Researcher: The target is a TIGR03067 domain-containing protein from Spirochaetia: MGGGPQSDQETPLVPVPESLEERYLGHWSQGEDSECSISLIIERNDAGELTFRLSGARTAVSGHANATEQWIYLDEVASANFDASAGVLVFRNQGGPDNEPAISECDEKVIVLVPGKR

The starting minibinder is: NNYSAEERLKDAIADTMQALHMVVIIPRATSEEHRRFWSMVLKAQRSPDALEEFIEFIRELARGNPEGERILDELQRLLEEYRRQ

Predicted starting complex, target first:
Amino acid sequence: MGGGPQSDQETPLVPVPESLEERYLGHWSQGEDSECSISLIIERNDAGELTFRLSGARTAVSGHANATEQWIYLDEVASANFDASAGVLVFRNQGGPDNEPAISECDEKVIVLVPGKR
Amino acid sequence: NNYSAEERLKDAIADTMQALHMVVIIPRATSEEHRRFWSMVLKAQRSPDALEEFIEFIRELARGNPEGERILDELQRLLEEYRRQ
Repeated sequence: MGGGPQSDQETPLVPVPESLEERYLGHWSQGEDSECSISLIIERNDAGELTFRLSGARTAVSGHANATEQWIYLDEVASANFDASAGVLVFRNQGGPDNEPAISECDEKVIVLVPGKR
Repeated sequence: NNYSAEERLKDAIADTMQALHMVVIIPRATSEEHRRFWSMVLKAQRSPDALEEFIEFIRELARGNPEGERILDELQRLLEEYRRQ
């Protein structure tokens, strides 16, 4: 940042979102209502790019992520919608006619992920 | 074919829940209603009775919202169709 004065101004600071990506960072896991075991870790690599690690009971896949205000796309594997009001990441586990869902052992097509500890 | 009808119902829930969230939940609902919405979506995937409760919940929030009501009417129709099987 430019070298502005270090002195405090009395003006209230509005929290500045550092990036759209910050909302997605961390460890996400299924909430108590889901019957599936899902873990999604979103981190930055050394180059500052978003990456993901997605795990189910028998599934493990990783790659790059691309974020918007409301969506994060996990390569061509899956996507999730961020609901800021609920503080959750809504993971889409829906396959297509020619594609298996990302976590094929999970019968749920929509899985709510909450911020979690490992 | 109950298996096929069940999958169609689950797909309909998954296909429509984002639209219901955008149209009905985001404009009018509190943080608690946002969380309840997602909890009920999860349960609706497992049970026709839970789907009926979900529809009733969203319909109350969608009062006066024709787009939301149209989506709910389609879900209700699919639920009734499933139950006749």

Modeller: All structures and binding outcomes here are computed predictions, not measurements.

Researcher: Binder H34, on helix 2, hydrogen-bonds to target D83 and rests against D83, S85 and A86. Is H34N enhancing, neutral or detrimental?

Modeller: Strongly detrimental, by prediction, with no reliable bound arrangement. Asparagine can hydrogen-bond but may be too short to replace the ring. The starting design remains the baseline.

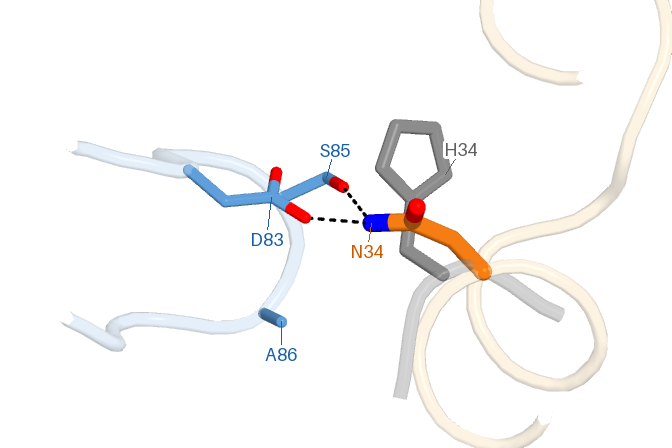
H34N beside target D83, S85 and A86, with the old side chain gray, the new one orange and target residues blue. In every panel, a dashed line is a polar contact in that particular model; the description keeps to bonds found in a majority of the models.

Researcher: Binder D11 forms a salt bridge with target K109. Binder R46 pairs with target E35 and E108 and hydrogen-bonds to D33's backbone. Would D11A with R46Y hurt the grip?

Modeller: Yes, predicted binding weakens, and the binder's position is uncertain. Both replacements remove charges that complement the target, so either could be responsible.

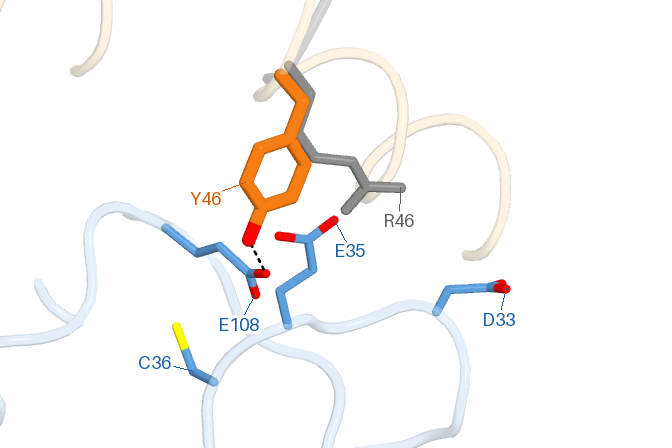
R46Y near target D33, E35 and E108.

Researcher: Binder H34 hydrogen-bonds to target D83, and binder S39 to target D33. Does binding rise after H34K with S39N?

Modeller: No, it is predicted to fall sharply, leaving no trustworthy contacts. Lysine's charge suits an aspartate, but its flexible chain may fit poorly. The effect of S39N isn't isolated.

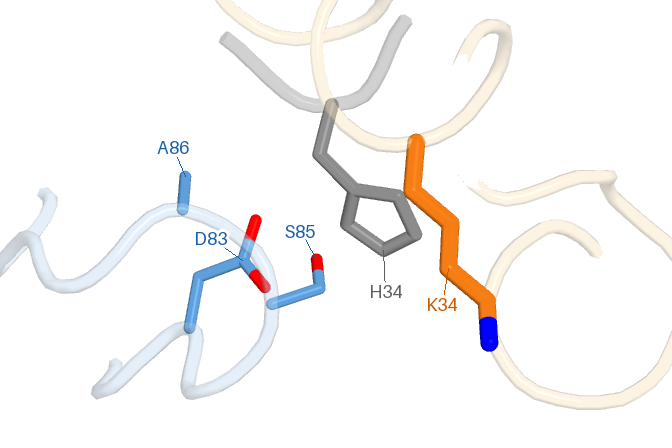
H34K beside target D83, S85 and A86.

Researcher: H34F keeps a ring where histidine meets target D83, S85 and A86. Does it strengthen, weaken or preserve binding?

Modeller: It weakens it greatly, by this estimate, and the binder finds no clear placement. Phenylalanine cannot hydrogen-bond to target D83, which suggests a ring alone is insufficient.

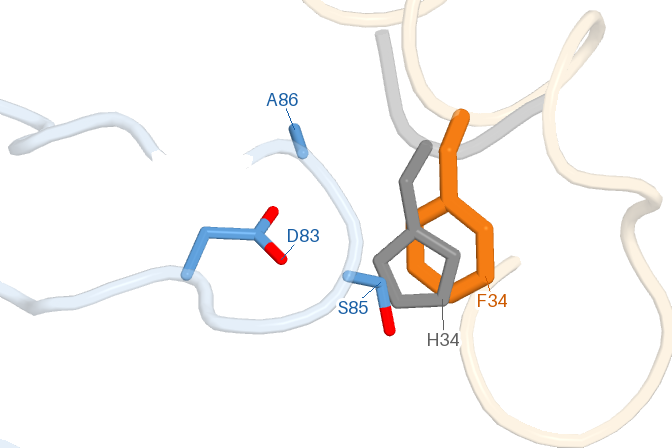
H34F beside target D83, S85 and A86.

Researcher: Binder W38 lies against target V90 and V112 and, like H34, hydrogen-bonds to target D83. Is H34N with W38M a gain, a loss or neutral?

Modeller: A large predicted loss, without a dependable complex. Methionine lacks tryptophan's broad face and hydrogen-bond donor, but H34N is already very damaging alone, so the cost of W38M is unknown.

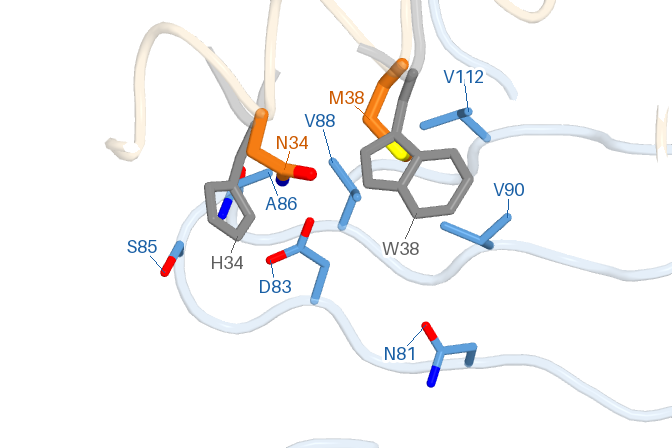
W38M and H34N laid onto the baseline pose, near target D83, S85, V90 and V112.

Researcher: Binder Q45, on helix 2, hydrogen-bonds to the backbone of target K109 and V110 and leans on V110. Binder I13 has no lasting contact with the target. How does I13V with Q45L alter recognition?

Modeller: Predicted recognition worsens greatly, with no settled orientation. Leucine's side chain cannot make those hydrogen bonds, though I13V might also disturb the binder's own packing.

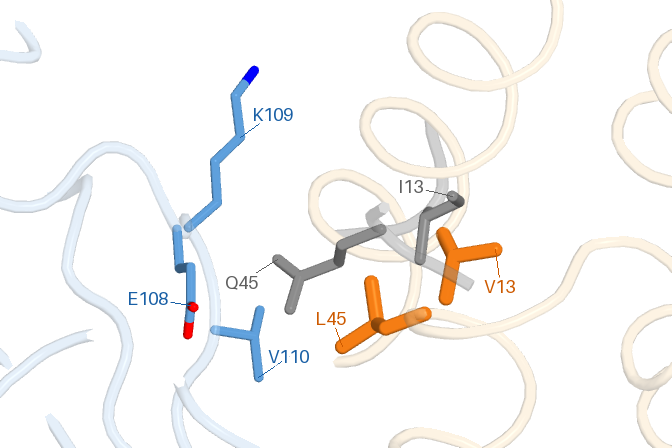
Q45L and I13V, with target E108, K109 and V110.

Researcher: Binder A14, on helix 1, touches target K109, while binder H34 meets target D83. How would you classify A14D with H34R?

Modeller: Highly detrimental in the prediction, with the contacts unresolved. The new charges look complementary, but aspartate may crowd a close contact and arginine may be too long.

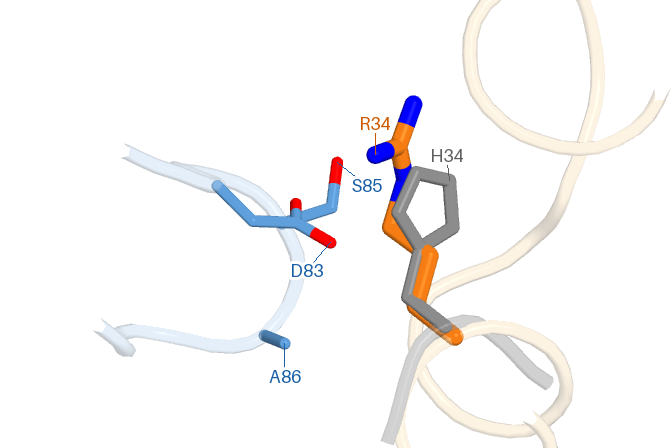
H34R laid onto the baseline pose beside target D83, S85 and A86.

Researcher: Would Q45L alone, at the contact with target K109 and V110, hurt the grip?

Modeller: Yes, modelled binding is much weaker, and no convincing complex forms. This replacement is damaging without I13V, probably because it leaves the target's backbone groups without their hydrogen-bond partner.

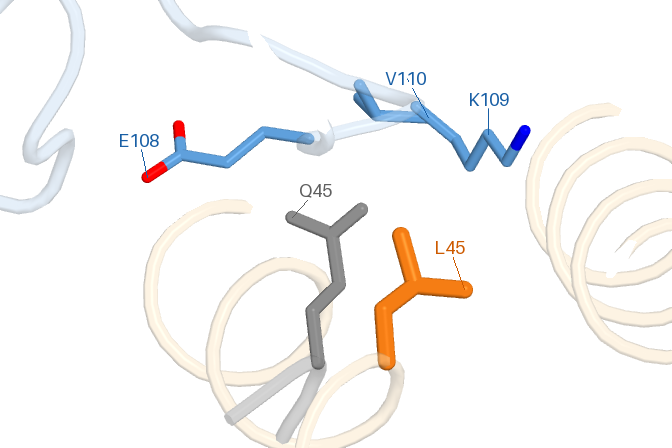
Q45L beside target E108, K109 and V110.

Researcher: Binder A14 rests against target K109. Does binding rise after A14G?

Modeller: No, it is expected to fall, and the binder's placement becomes uncertain. Glycine removes the methyl contact and may also loosen helix 1.

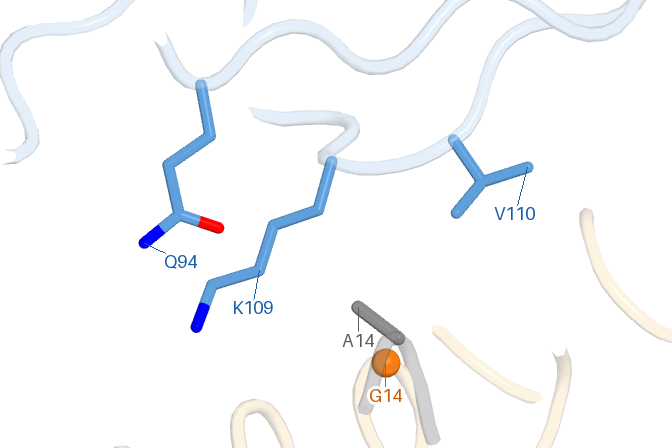
A14G near target Q94, K109 and V110.

Researcher: Binder K43 only grazes target D33, while binder R46 pairs with target E35 and E108. What is your estimate for K43N with R46H?

Modeller: Predicted binding weakens greatly, and the new contacts cannot be assigned. Histidine is shorter than arginine and mostly uncharged, so it probably serves this acidic patch poorly. K43N removes another positive charge and may contribute.

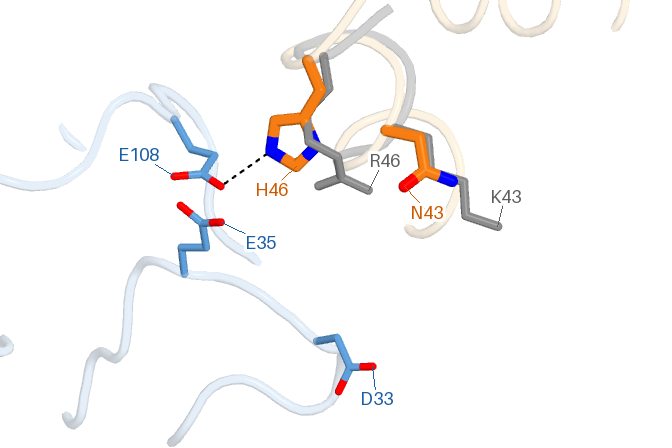
R46H and K43N near target D33, E35 and E108.

Researcher: Q45T keeps a polar group where glutamine meets the backbone of target K109 and V110. Gain, loss or neutral?

Modeller: A predicted loss, though less severe than with leucine. No reliable contacts emerge, but threonine is plausibly too short to reach that backbone.

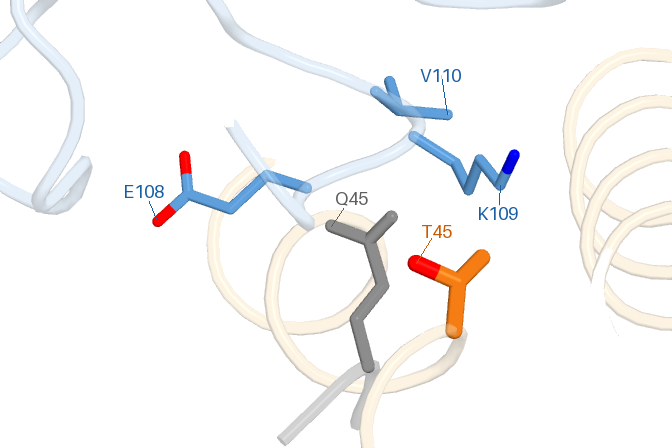
Q45T beside target E108, K109 and V110.

Researcher: Q45L with R46H changes neighbours that hold target K109 and V110, and target E35 and E108, respectively. How does recognition change?

Modeller: It is predicted to worsen sharply, with no credible bound arrangement. Q45L alone could account for that, so the share of R46H is unclear.

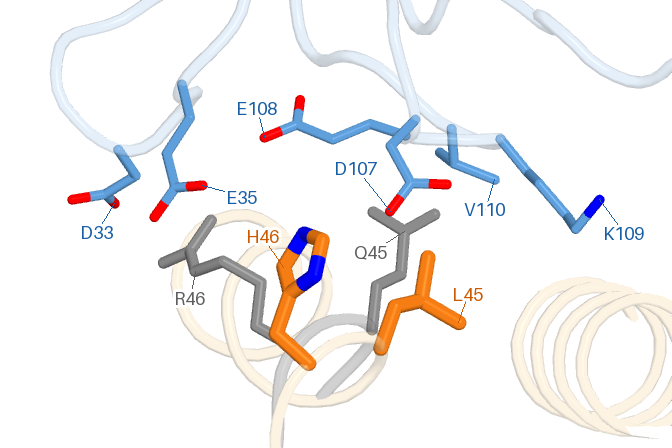
R46H and Q45L laid onto the baseline pose near target D33, E35, E108, K109 and V110.

Researcher: Binder M17, on helix 1, lies against target R92 and V110, and binder Q45 also touches V110. How would you classify M17D with Q45I?

Modeller: Strongly detrimental, as modelled, with the interface undefined. Isoleucine cannot supply glutamine's hydrogen bonds, and aspartate would put a charge near a hydrophobic valine. Either may matter.

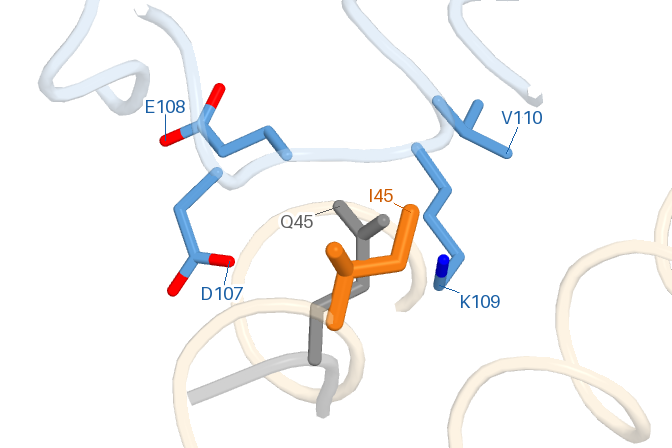
Q45I laid onto the baseline pose beside target E108, K109 and V110.

Researcher: Would H34I, at the contact with target D83, S85 and A86, hurt the grip?

Modeller: Yes, computed binding is far weaker, with no dependable orientation. Isoleucine is branched and nonpolar, whereas this site seems to need both histidine's shape and its hydrogen bond.

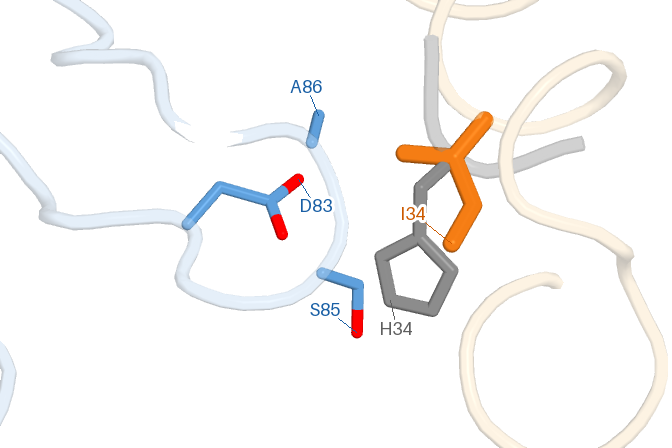
H34I beside target D83, S85 and A86.

Researcher: Binder M17 touches target R92 and V110, and binder H34 bonds to target D83. Does binding rise after M17R with H34R?

Modeller: No, it is expected to fall steeply, and the contacts are uncertain. Arginine at 17 may repel target R92, while arginine at 34 may not fit. Neither effect is isolated.

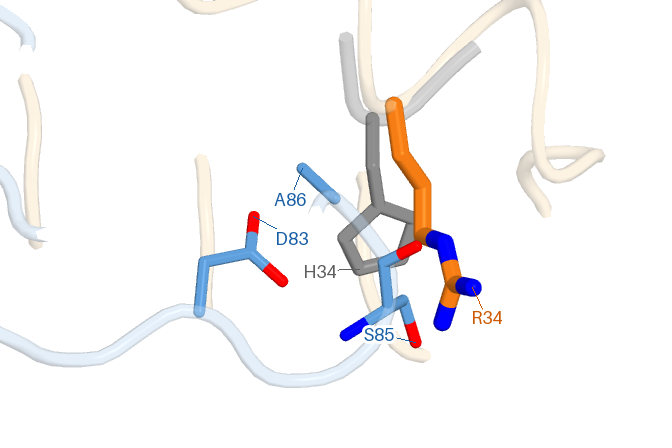
H34R laid onto the baseline pose near target D83, S85 and A86.

Researcher: Binder L42, on helix 2, rests against target D33 and V112. Does L42M strengthen, weaken or preserve binding?

Modeller: It strengthens it greatly, by this estimate. Methionine keeps both contacts and also reaches target S34 and I111. Its longer, unbranched chain probably fills the space between loop and strand better. This design becomes the baseline.

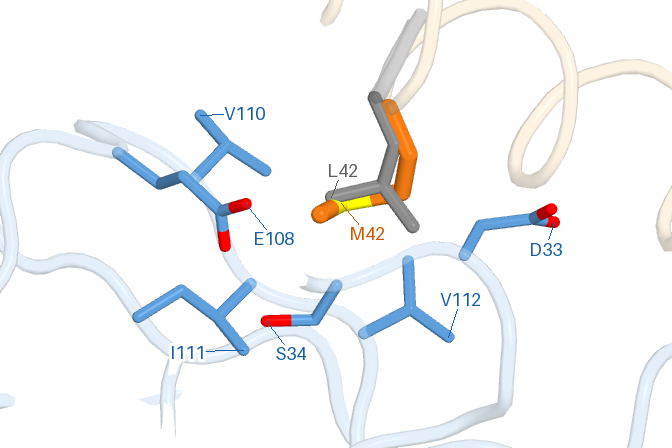
L42M among target D33, S34, I111 and V112.

Researcher: Binder M22 makes no persistent contact with the target. Binder R46 bonds to target D33's backbone and pairs with E35 and E108. Is adding M22E with R46K a gain, a loss or neutral?

Modeller: A predicted gain, so both join L42M in the baseline. K46 keeps the links to target D33 and E35 but loses E108, and E22 still has no regular target partner. Elsewhere, binder Y3 now touches target G96 and P97, and binder Q18 touches target V110, while binder K10 loses its salt bridge to target D107. A small shift in seating may explain the gain, but neither replacement can be credited alone.

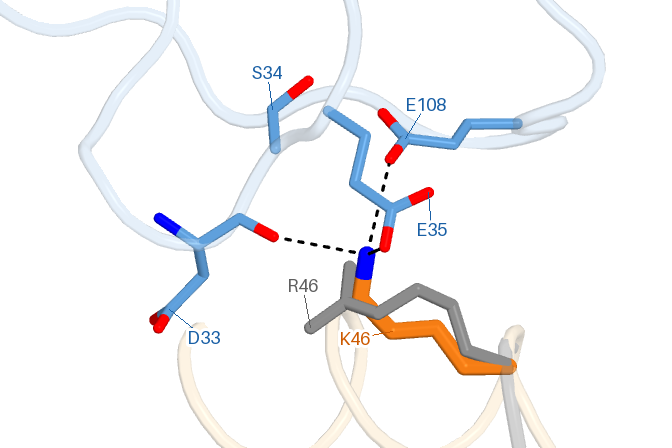
R46K near target D33, S34, E35 and E108.

Researcher: Binder E7 forms a salt bridge with target K109, which binder A14 also touches. How does E7D with A14S alter recognition?

Modeller: Predicted recognition is about the same, so the baseline stays. D7 keeps the salt bridge, and S14 hydrogen-bonds to target Q94 instead of touching K109. Binder Q45 and K46 gain contact with target E108, while binder V41 and Q45 lose their packing against target V110. These changes may offset each other.

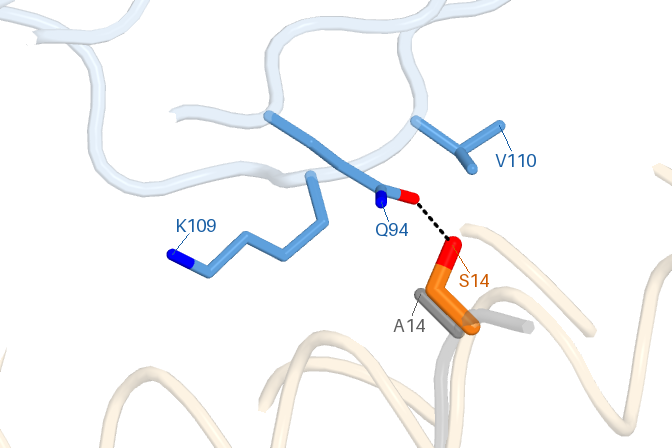
A14S near target Q94, K109 and V110.

Researcher: Which design is best overall?

Modeller: The one carrying M22E, L42M and R46K. It is predicted to bind far better than the start, with a confidently modelled interface. Its sequence is: NNYSAEERLKDAIADTMQALHEVVIIPRATSEEHRRFWSMVMKAQKSPDALEEFIEFIRELARGNPEGERILDELQRLLEEYRRQ

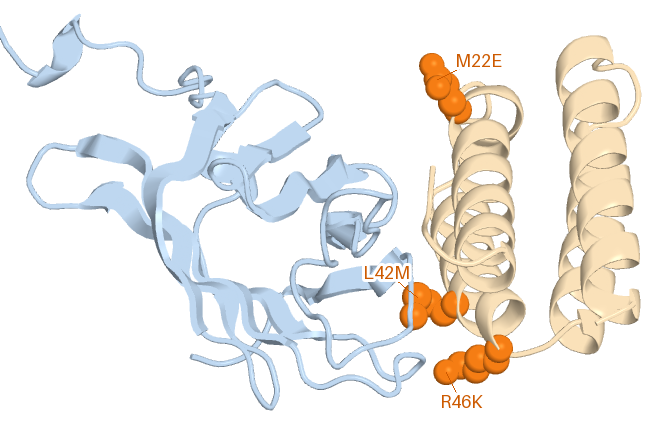
The final complex, with the target pale blue, the binder pale orange and the side chains that differ from the start as orange spheres.

Researcher: What does this target want from a binder?

Modeller: The predictions favor a helix 2 that sets well-fitted hydrogen bonds around a hydrophobic centre. That means histidine at binder position 34 for target D83, and glutamine at 45 for the backbone of target K109 and V110. Between them, binder W38, V41 and a flexible methionine at 42 cover target V90, V110, I111 and V112. A long positive side chain at 46 suits target E35. On helix 1, they favor acidic residues at 7 and 11 for target K109, and a small side chain such as alanine or serine at 14.

They argue against replacing H34 or Q45, even with the other polar residues tried, and against glycine at 14. Removing the charge at 46 also looks unfavorable, though that evidence comes only from paired replacements.